Scientist: The target is a Myb-like domain-containing protein from an archaeon, and the chemistry of its binding site is mixed. Helices offer a greasy, aromatic-rich surface, but acids and bases surround it, and a loop edge adds polar backbone. A binder has to bury oil without stranding charge. What are we reasoning from?

Colleague: Only from models: every structure here is predicted, and every verdict on binding is inferred from those predictions, with nothing measured.

Scientist: Then here are the two chains, each numbered from its first residue.
Target: MKWLPEEVEVLKKLYGKKPAREIAKILRRSMYSIEKKARSLGLHRQDYWTKEEIEILEQHYTYASKEELLELLPKRTWNAIQNKAKQLGLKRRTRFKNEQDFKEYLESLRKVVEF
Starting binder, the first parent: QSAISRKELKRIKLRILERALEILKSLAGDSSEEIRRIEEEAEKALKEGDLKKALKALEKLYEEIKKYNPEAFSHPPPLPSQ

A model of the two together, with the target as the first chain:
Amino acid sequence: MKWLPEEVEVLKKLYGKKPAREIAKILRRSMYSIEKKARSLGLHRQDYWTKEEIEILEQHYTYASKEELLELLPKRTWNAIQNKAKQLGLKRRTRFKNEQDFKEYLESLRKVVEF
Amino acid sequence: QSAISRKELKRIKLRILERALEILKSLAGDSSEEIRRIEEEAEKALKEGDLKKALKALEKLYEEIKKYNPEAFSHPPPLPSQ
Repeated sequence: MKWLPEEVEVLKKLYGKKPAREIAKILRRSMYSIEKKARSLGLHRQDYWTKEEIEILEQHYTYASKEELLELLPKRTWNAIQNKAKQLGLKRRTRFKNEQDFKEYLESLRKVVEF
Repeated sequence: QSAISRKELKRIKLRILERALEILKSLAGDSSEEIRRIEEEAEKALKEGDLKKALKALEKLYEEIKKYNPEAFSHPPPLPSQ
């Protein structure tokens, strides 16, 4: 089935940001068709962040050191980590402003142990 | 594919909890005997690689420091290794 220019633009925007399964649902095309077209356009799977990688950022980005984040995400550069975190609305925290910030830090440690 | 091995993940978790202990020890300062006992409990758990015991000790340490110096958390120190 032919690819419309509008479908190609959606694929370019979403490929590497969403799983192929989700893009297939949006465009009403098979996963095979999505991957085949992405390959023909030169799109890279390295832009795709897995659910596990996103969970790591959500749980750790705020308080973990740069070195720790790079070890948790060994496929990613620091620039890629920072860009993805910005897209997710995550912020780094370099100091505690008050006790509430510290409580949030302790809760993040509980999640670290449970992960 | 998994981002890291299970063994590497545990090592990173231990280091994160070690950093948390460093922060709590700095907040405790020159502290009570009970606080020092809990610090030792945390250190032992980390050396044994026992994440759950270490976390429990860290939570205990937080509560004990708050009990004896509640203002410690009003202006806590910056995070180390940032």

Scientist: Is R19Y, combined with L51M, deleterious to binding of the target? Position 19 is in the binder's helix 1 and position 51 in its helix 3.

Colleague: No, the pair is predicted to be neutral, so the parent stays. In the parent, the side chain of R19 hydrogen-bonds to the backbone of target Y63, packs against A64 and forms a salt bridge with E68. Y19 only grazes target Y105. M51 keeps L51's packing on target V113. The contacts don't explain why losing the arginine's interactions costs so little.

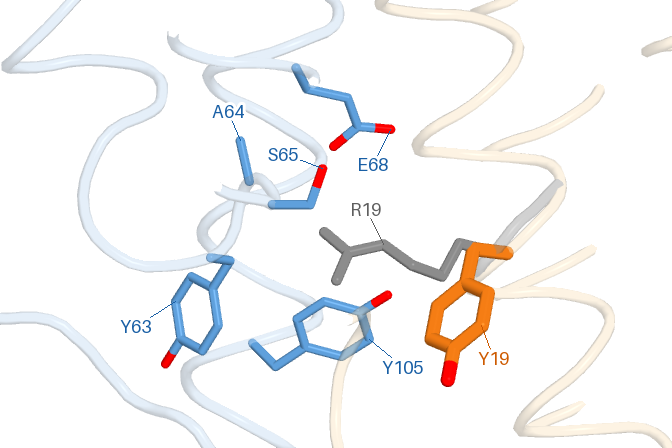
Close-up of R19Y, with the old side chain in gray, the new one in orange and target residues, including Y63, E68 and Y105, in blue. Each close-up shows one of several predicted models, with close polar atoms joined by dashes; only those that persist from model to model count as bonds in the text.

Scientist: Predict the consequence of A20G plus L55I for target engagement. One is in helix 1, the other in helix 3.

Colleague: Probably no change in engagement, so the parent is kept. A20 packs on target Y105 and L109, while G20 merely brushes them. I55 holds the same neighbors as L55: target L109, R110 and V113. That fits a swap between two aliphatic side chains of equal size. Elsewhere, binder I4 and I12 lose target L72, while Y62 and K66 gain packing on E99.

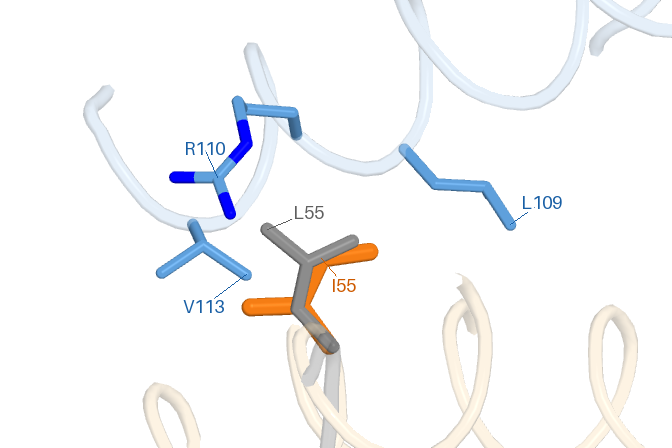
Close-up of L55I beside target L109, R110 and V113.

Scientist: Evaluate the effect of R15P with Q82R on the affinity of the binder for the target. R15 is in helix 1, and Q82 is the last residue of the C-terminal loop.

Colleague: Predicted affinity decreases, so this variant is dropped. R15 forms a salt bridge with target E71; P15 has no charge and just skims E68. At the tail, Q82 packs on target T94, but R82 only grazes S65. Binder I4 and L9 also lose their packing. The missing charge pair at 15 is a plausible cause, though the two substitutions aren't separated.

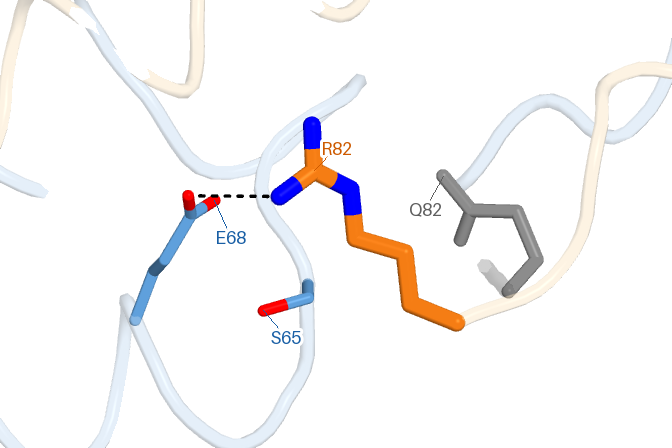
Close-up of Q82R near target S65 and E68, with the old binder laid onto the new pose.

Scientist: What does I12R together with R19Y do to the strength of the complex? Both positions are in helix 1.

Colleague: It is predicted to weaken it severely, and the parent stands. I12 packs on target E71 and L72, and R19 has the Y63, A64 and E68 contacts described earlier. In the variant, the model can't place the binder with any certainty, so there are no new contacts to read. R19Y was tolerated alongside L51M, which points suspicion at I12R. Perhaps a charged side chain is a poor substitute for a greasy one beside L72.

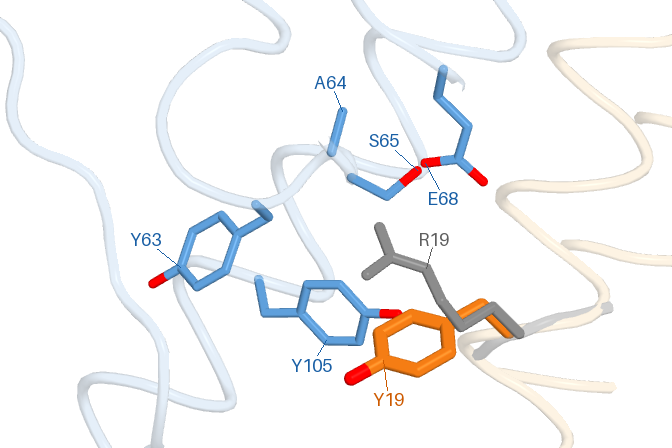
Close-up of R19Y near target Y63, E68 and Y105, with the variant laid onto the parent's pose.

Scientist: I'm planning to introduce I12E and I23K, again both in helix 1. What happens to binding?

Colleague: Predicted binding drops sharply, so the parent is unchanged. I12 touches target E71 and L72, and I23 packs on the aromatic pair F102 and Y105. Once again the variant has no reliable placement. Both substitutions put charge where the parent has oil, and E12 would also bring a negative charge towards E71. Which one does more harm can't be told from this pair.

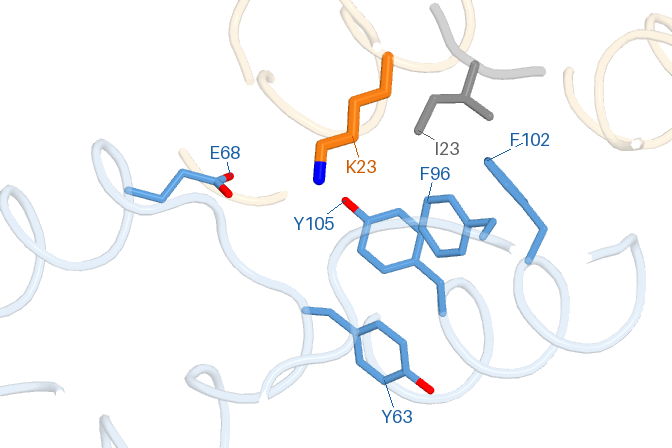
Close-up of I23K near target F96, F102 and Y105.

Scientist: Is L79M deleterious to binding of the target? L79 is in the C-terminal loop.

Colleague: No, it is predicted to be neutral, and the parent remains. L79 packs on target Y63, R93, T94, F96 and Y105, and its backbone hydrogen-bonds to the backbone of T94. M79 keeps all of that and adds R95. One flexible hydrophobic side chain seems to stand in for another here.

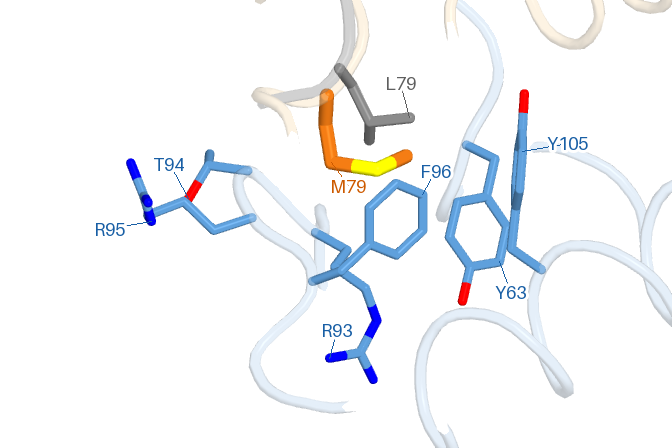
Close-up of L79M among target Y63, T94, F96 and Y105.

Scientist: Predict the consequence of A20G with F73M for target engagement. F73 is in the loop after helix 3.

Colleague: Probably no change in engagement, so the parent carries on. G20 again only brushes target Y105 and L109. F73 packs on target E99 and F102 and shares a backbone-to-backbone hydrogen bond with E99; M73 has just light contact with N98 and E99. Binder I16 picks up target V112, which may offset some of the loss, but the contacts don't settle it.

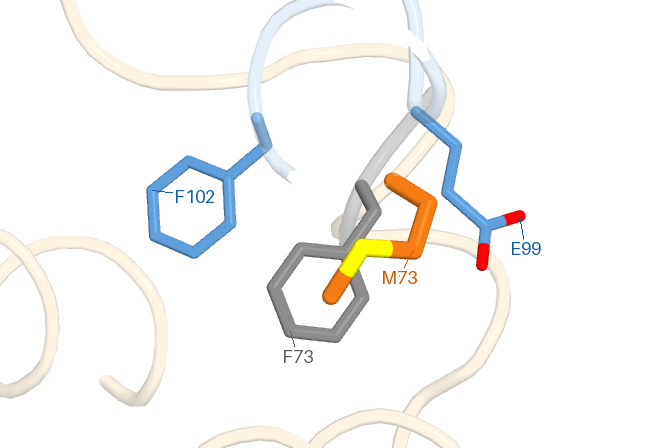
Close-up of F73M beside target E99 and F102.

Scientist: Evaluate the effect of Q82E on the affinity of the binder for the target.

Colleague: No discernible effect on predicted affinity; the parent holds. Q82 packs on target T94. E82 turns to the target's K66 and R92 instead, forming a salt bridge with R92. Opposite charges explain the new contact, but it earns no predicted advantage at this chain end.

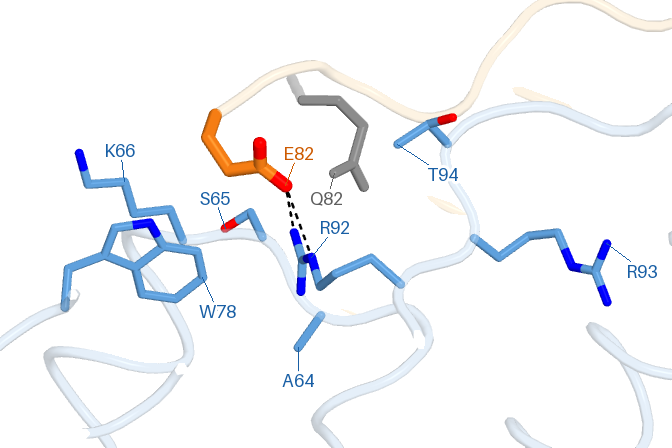
Close-up of Q82E near target K66, R92 and T94.

Scientist: What does I12V do to the strength of the complex?

Colleague: It is predicted to strengthen it by a large margin, so this variant becomes the parent, with V12 carried forward. I12 packs on target E71 and L72; V12 keeps L72 and takes E68 in place of E71. Meanwhile binder I4 loses target P74, and L9 and K13 lose packing on F115. Valine preserves the greasy character, but these contacts don't account for so large a gain.

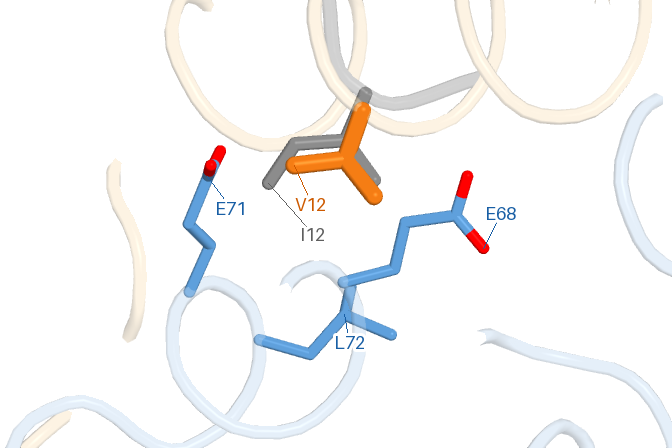
Close-up of I12V beside target E68, E71 and L72.

Scientist: I'm planning to introduce A3K in that new parent, in the N-terminal loop. What happens to binding?

Colleague: Predicted binding decreases, so the V12 parent stays. A3 scarcely meets target E52. K3 might be expected to pair with that acid, yet it has no lasting contact with the target. Binder I16 gains V112. Nothing in these contacts explains the decline.

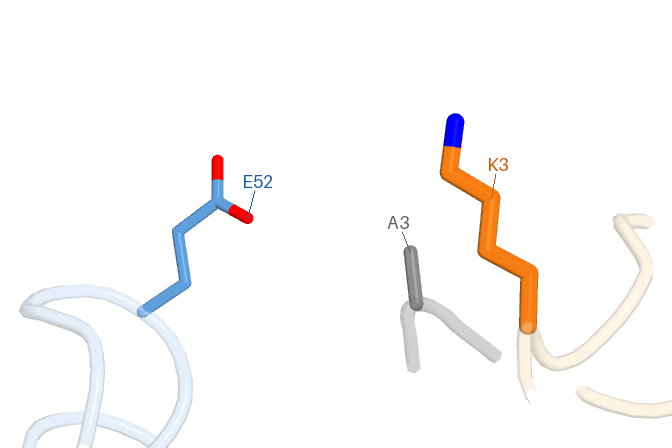
Close-up of A3K near target E52.

Scientist: Is I4V with L27I deleterious to binding of the target? I4 is in the N-terminal loop and L27 is towards the end of helix 1.

Colleague: Yes, it is predicted to be deleterious, and the parent is retained. I4 packs on target L72, whereas the shorter V4 sits against P74 instead. I27 keeps L27's contact with target F102. The visible change is therefore at position 4, where lost reach is a possible reason, but neither substitution was tried alone.

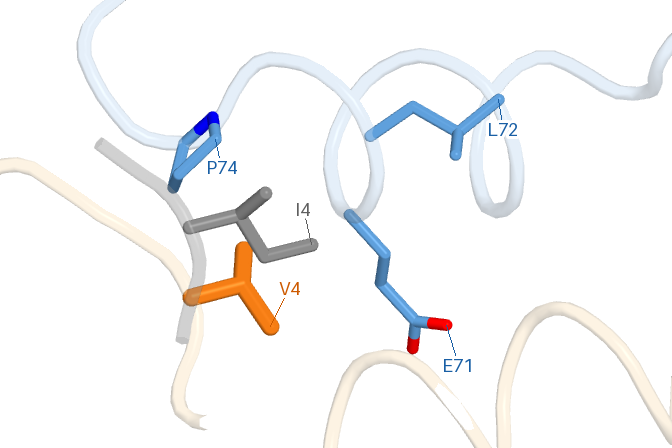
Close-up of I4V near target E71, L72 and P74.

Scientist: Predict the consequence of V12I plus I16M for target engagement. The two positions are close together in helix 1.

Colleague: Probably stronger engagement, by a plain margin, so I12 and M16 both go into the new parent. V12 packs on target E68 and L72; I12 keeps both and adds E71. I16 packs on E68, and M16 reaches H60 as well. Binder Y62 gains packing on E99, and K66 is no longer crowded by the like charge of target K103. Methionine's longer side chain may help it reach H60, but this comparison doesn't divide the credit.

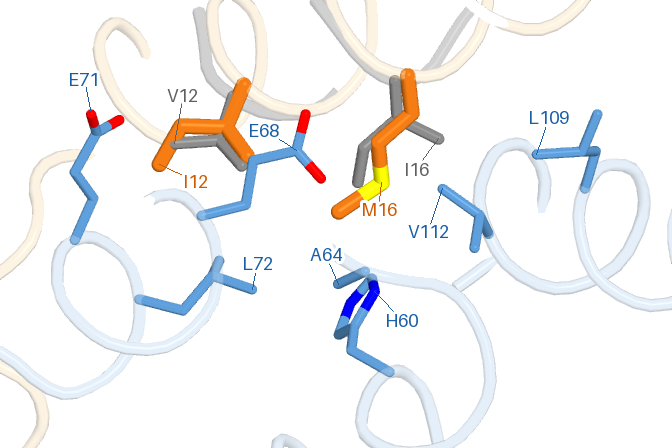
Close-up of V12I and I16M among target H60, E68, E71 and L72.

Scientist: Evaluate the effect of K13F on the affinity of the binder for the target. This is helix 1 again, now in the I12, M16 parent.

Colleague: Predicted affinity decreases, so the parent keeps its lysine. The side chain of K13 hydrogen-bonds to the backbone of target V112 and F115 and packs on V112. F13 packs on L72, V112 and F115, so it gains greasy contact. However, phenylalanine's side chain can't form those hydrogen bonds, which is a likely reason for the loss. Binder L17 and L51 also come away from V113.

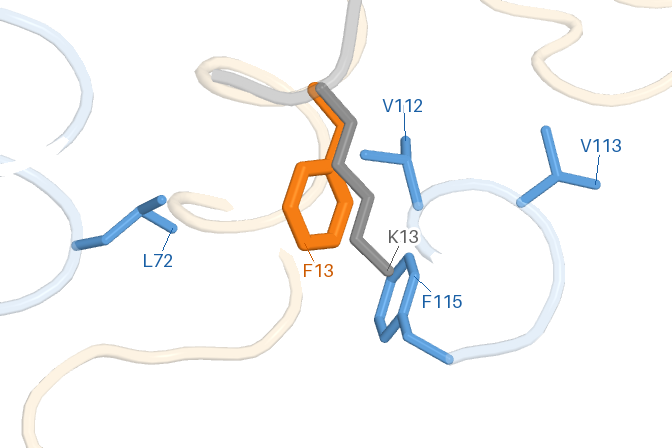
Close-up of K13F near target L72, V112 and F115.

Scientist: What does K52Q with L55I do to the strength of the complex? Both are in helix 3.

Colleague: Nothing notable is predicted, and the parent is unchanged. K52 hardly meets target V113, while Q52 packs on it and hydrogen-bonds to R110. I55 repeats L55's contacts with L109, R110 and V113. Against that, binder E8 comes near the like charge of target E71, and Q82 loses T94. These small shifts may cancel out.

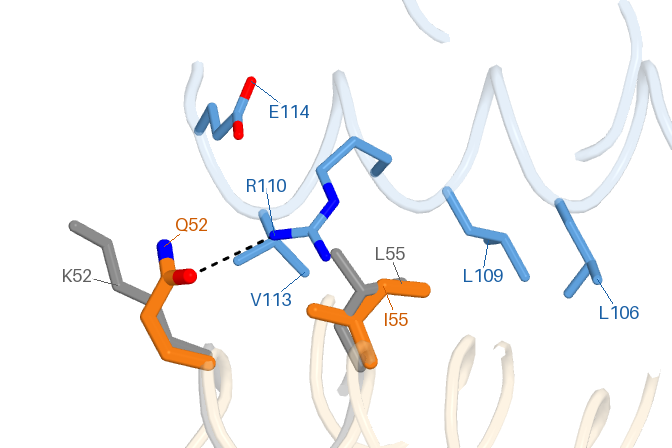
Close-up of K52Q and L55I near target L109, R110 and V113.

Scientist: I'm planning to introduce I12V and I23P, both in helix 1. What happens to binding?

Colleague: Predicted binding stays put, so the parent keeps both isoleucines. V12 holds the same target residues as I12: E68, E71 and L72. I23 packs on target F96, F102 and Y105, but P23 keeps only F102. Binder L27 loses F102, while R19 gains S65 and P76 gains N98 and F102. Those gains may compensate, though the pair could also hide opposing effects.

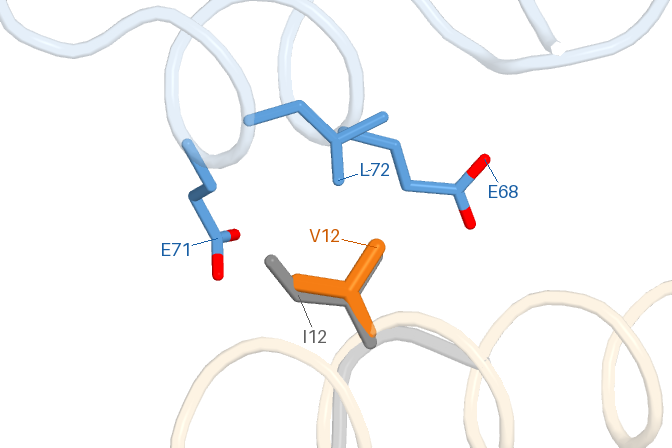
Close-up of I12V beside target E68, E71 and L72.

Scientist: Is Q1H with A3N deleterious to binding of the target? Both are at the N-terminal end.

Colleague: No, it is predicted to be neutral, so the parent stands. Q1 and H1 alike just brush target K75, and neither A3 nor N3 has a steady partner. With so little contact before or after, a flat result is unsurprising.

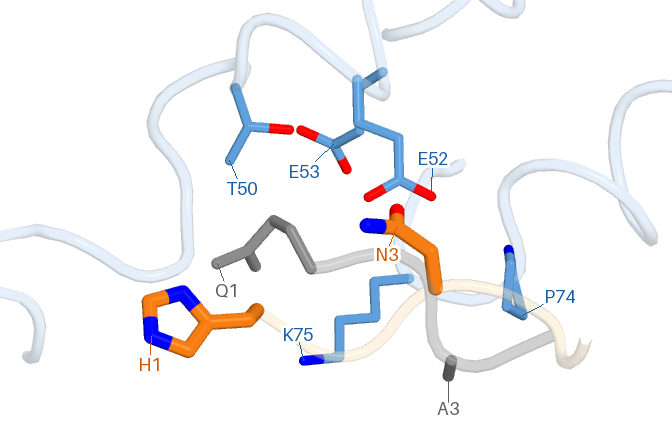
Close-up of Q1H and A3N near target E52, P74 and K75.

Scientist: Predict the consequence of A20I for target engagement.

Colleague: Probably much weaker engagement, so the parent retains A20. The alanine packs on target Y105; I20 touches F102, Y105 and L109. Yet binder I23 loses Y105, L27 loses F102, and I4 trades L72 for E71. The larger side chain probably crowds its neighbors, gaining contact for itself at their expense.

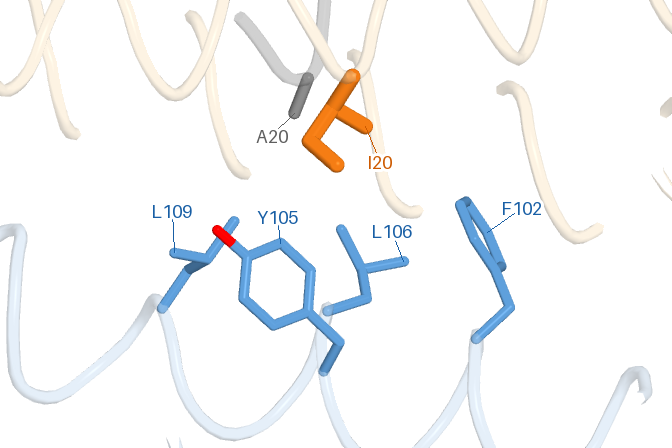
Close-up of A20I near target F102, Y105 and L109.

Scientist: Which sequence does that leave as the overall best?

Colleague: The I12, M16 parent. Position 12 went to valine and back, so I16M is its only net difference from the starting binder, over which it is predicted to be far better.
Final binder: QSAISRKELKRIKLRMLERALEILKSLAGDSSEEIRRIEEEAEKALKEGDLKKALKALEKLYEEIKKYNPEAFSHPPPLPSQ

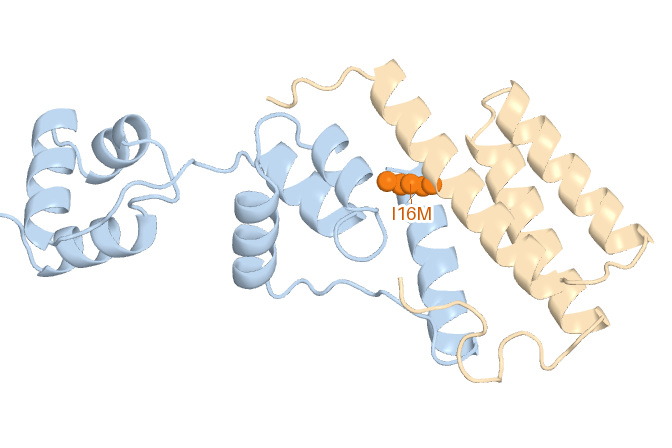
The whole final complex, with the target in pale blue, the binder in pale orange and the side chain that differs from the start as orange spheres.

Scientist: So what does this target want from a binder?

Colleague: The predictions favor a greasy stripe along helix 1. Position 12 wants an aliphatic side chain against target L72. Valine and isoleucine both serve, with no consistent winner, while both variants with a charge there collapsed, each alongside a second substitution. Position 16 favors methionine, which reaches H60 and E68. Position 20 should stay small: glycine was tolerated in two pairs, but isoleucine alone was very costly.

Scientist: And the rest of the interface?

Colleague: I23, L24 and L27 cover the aromatic patch around F102, though the evidence on changing 23 is mixed. In helix 3, L51 and L55 cover V113, with L55 also meeting L109 and R110; similar hydrophobic side chains seem acceptable at both.

Scientist: Where does polarity belong?

Colleague: Keep K13, whose side chain hydrogen-bonds to the target's backbone; phenylalanine was worse. R15 pairs with E71, and losing it may hurt. R19 pairs with E68, yet tyrosine was tolerated there once. E59 faces R110, while Y62 and K66 meet E99; those three look well matched but were never varied. The C-terminal loop is forgiving at 79 and 82, at least for L79M and Q82E. Above all, avoid charge at position 12 and bulk at position 20.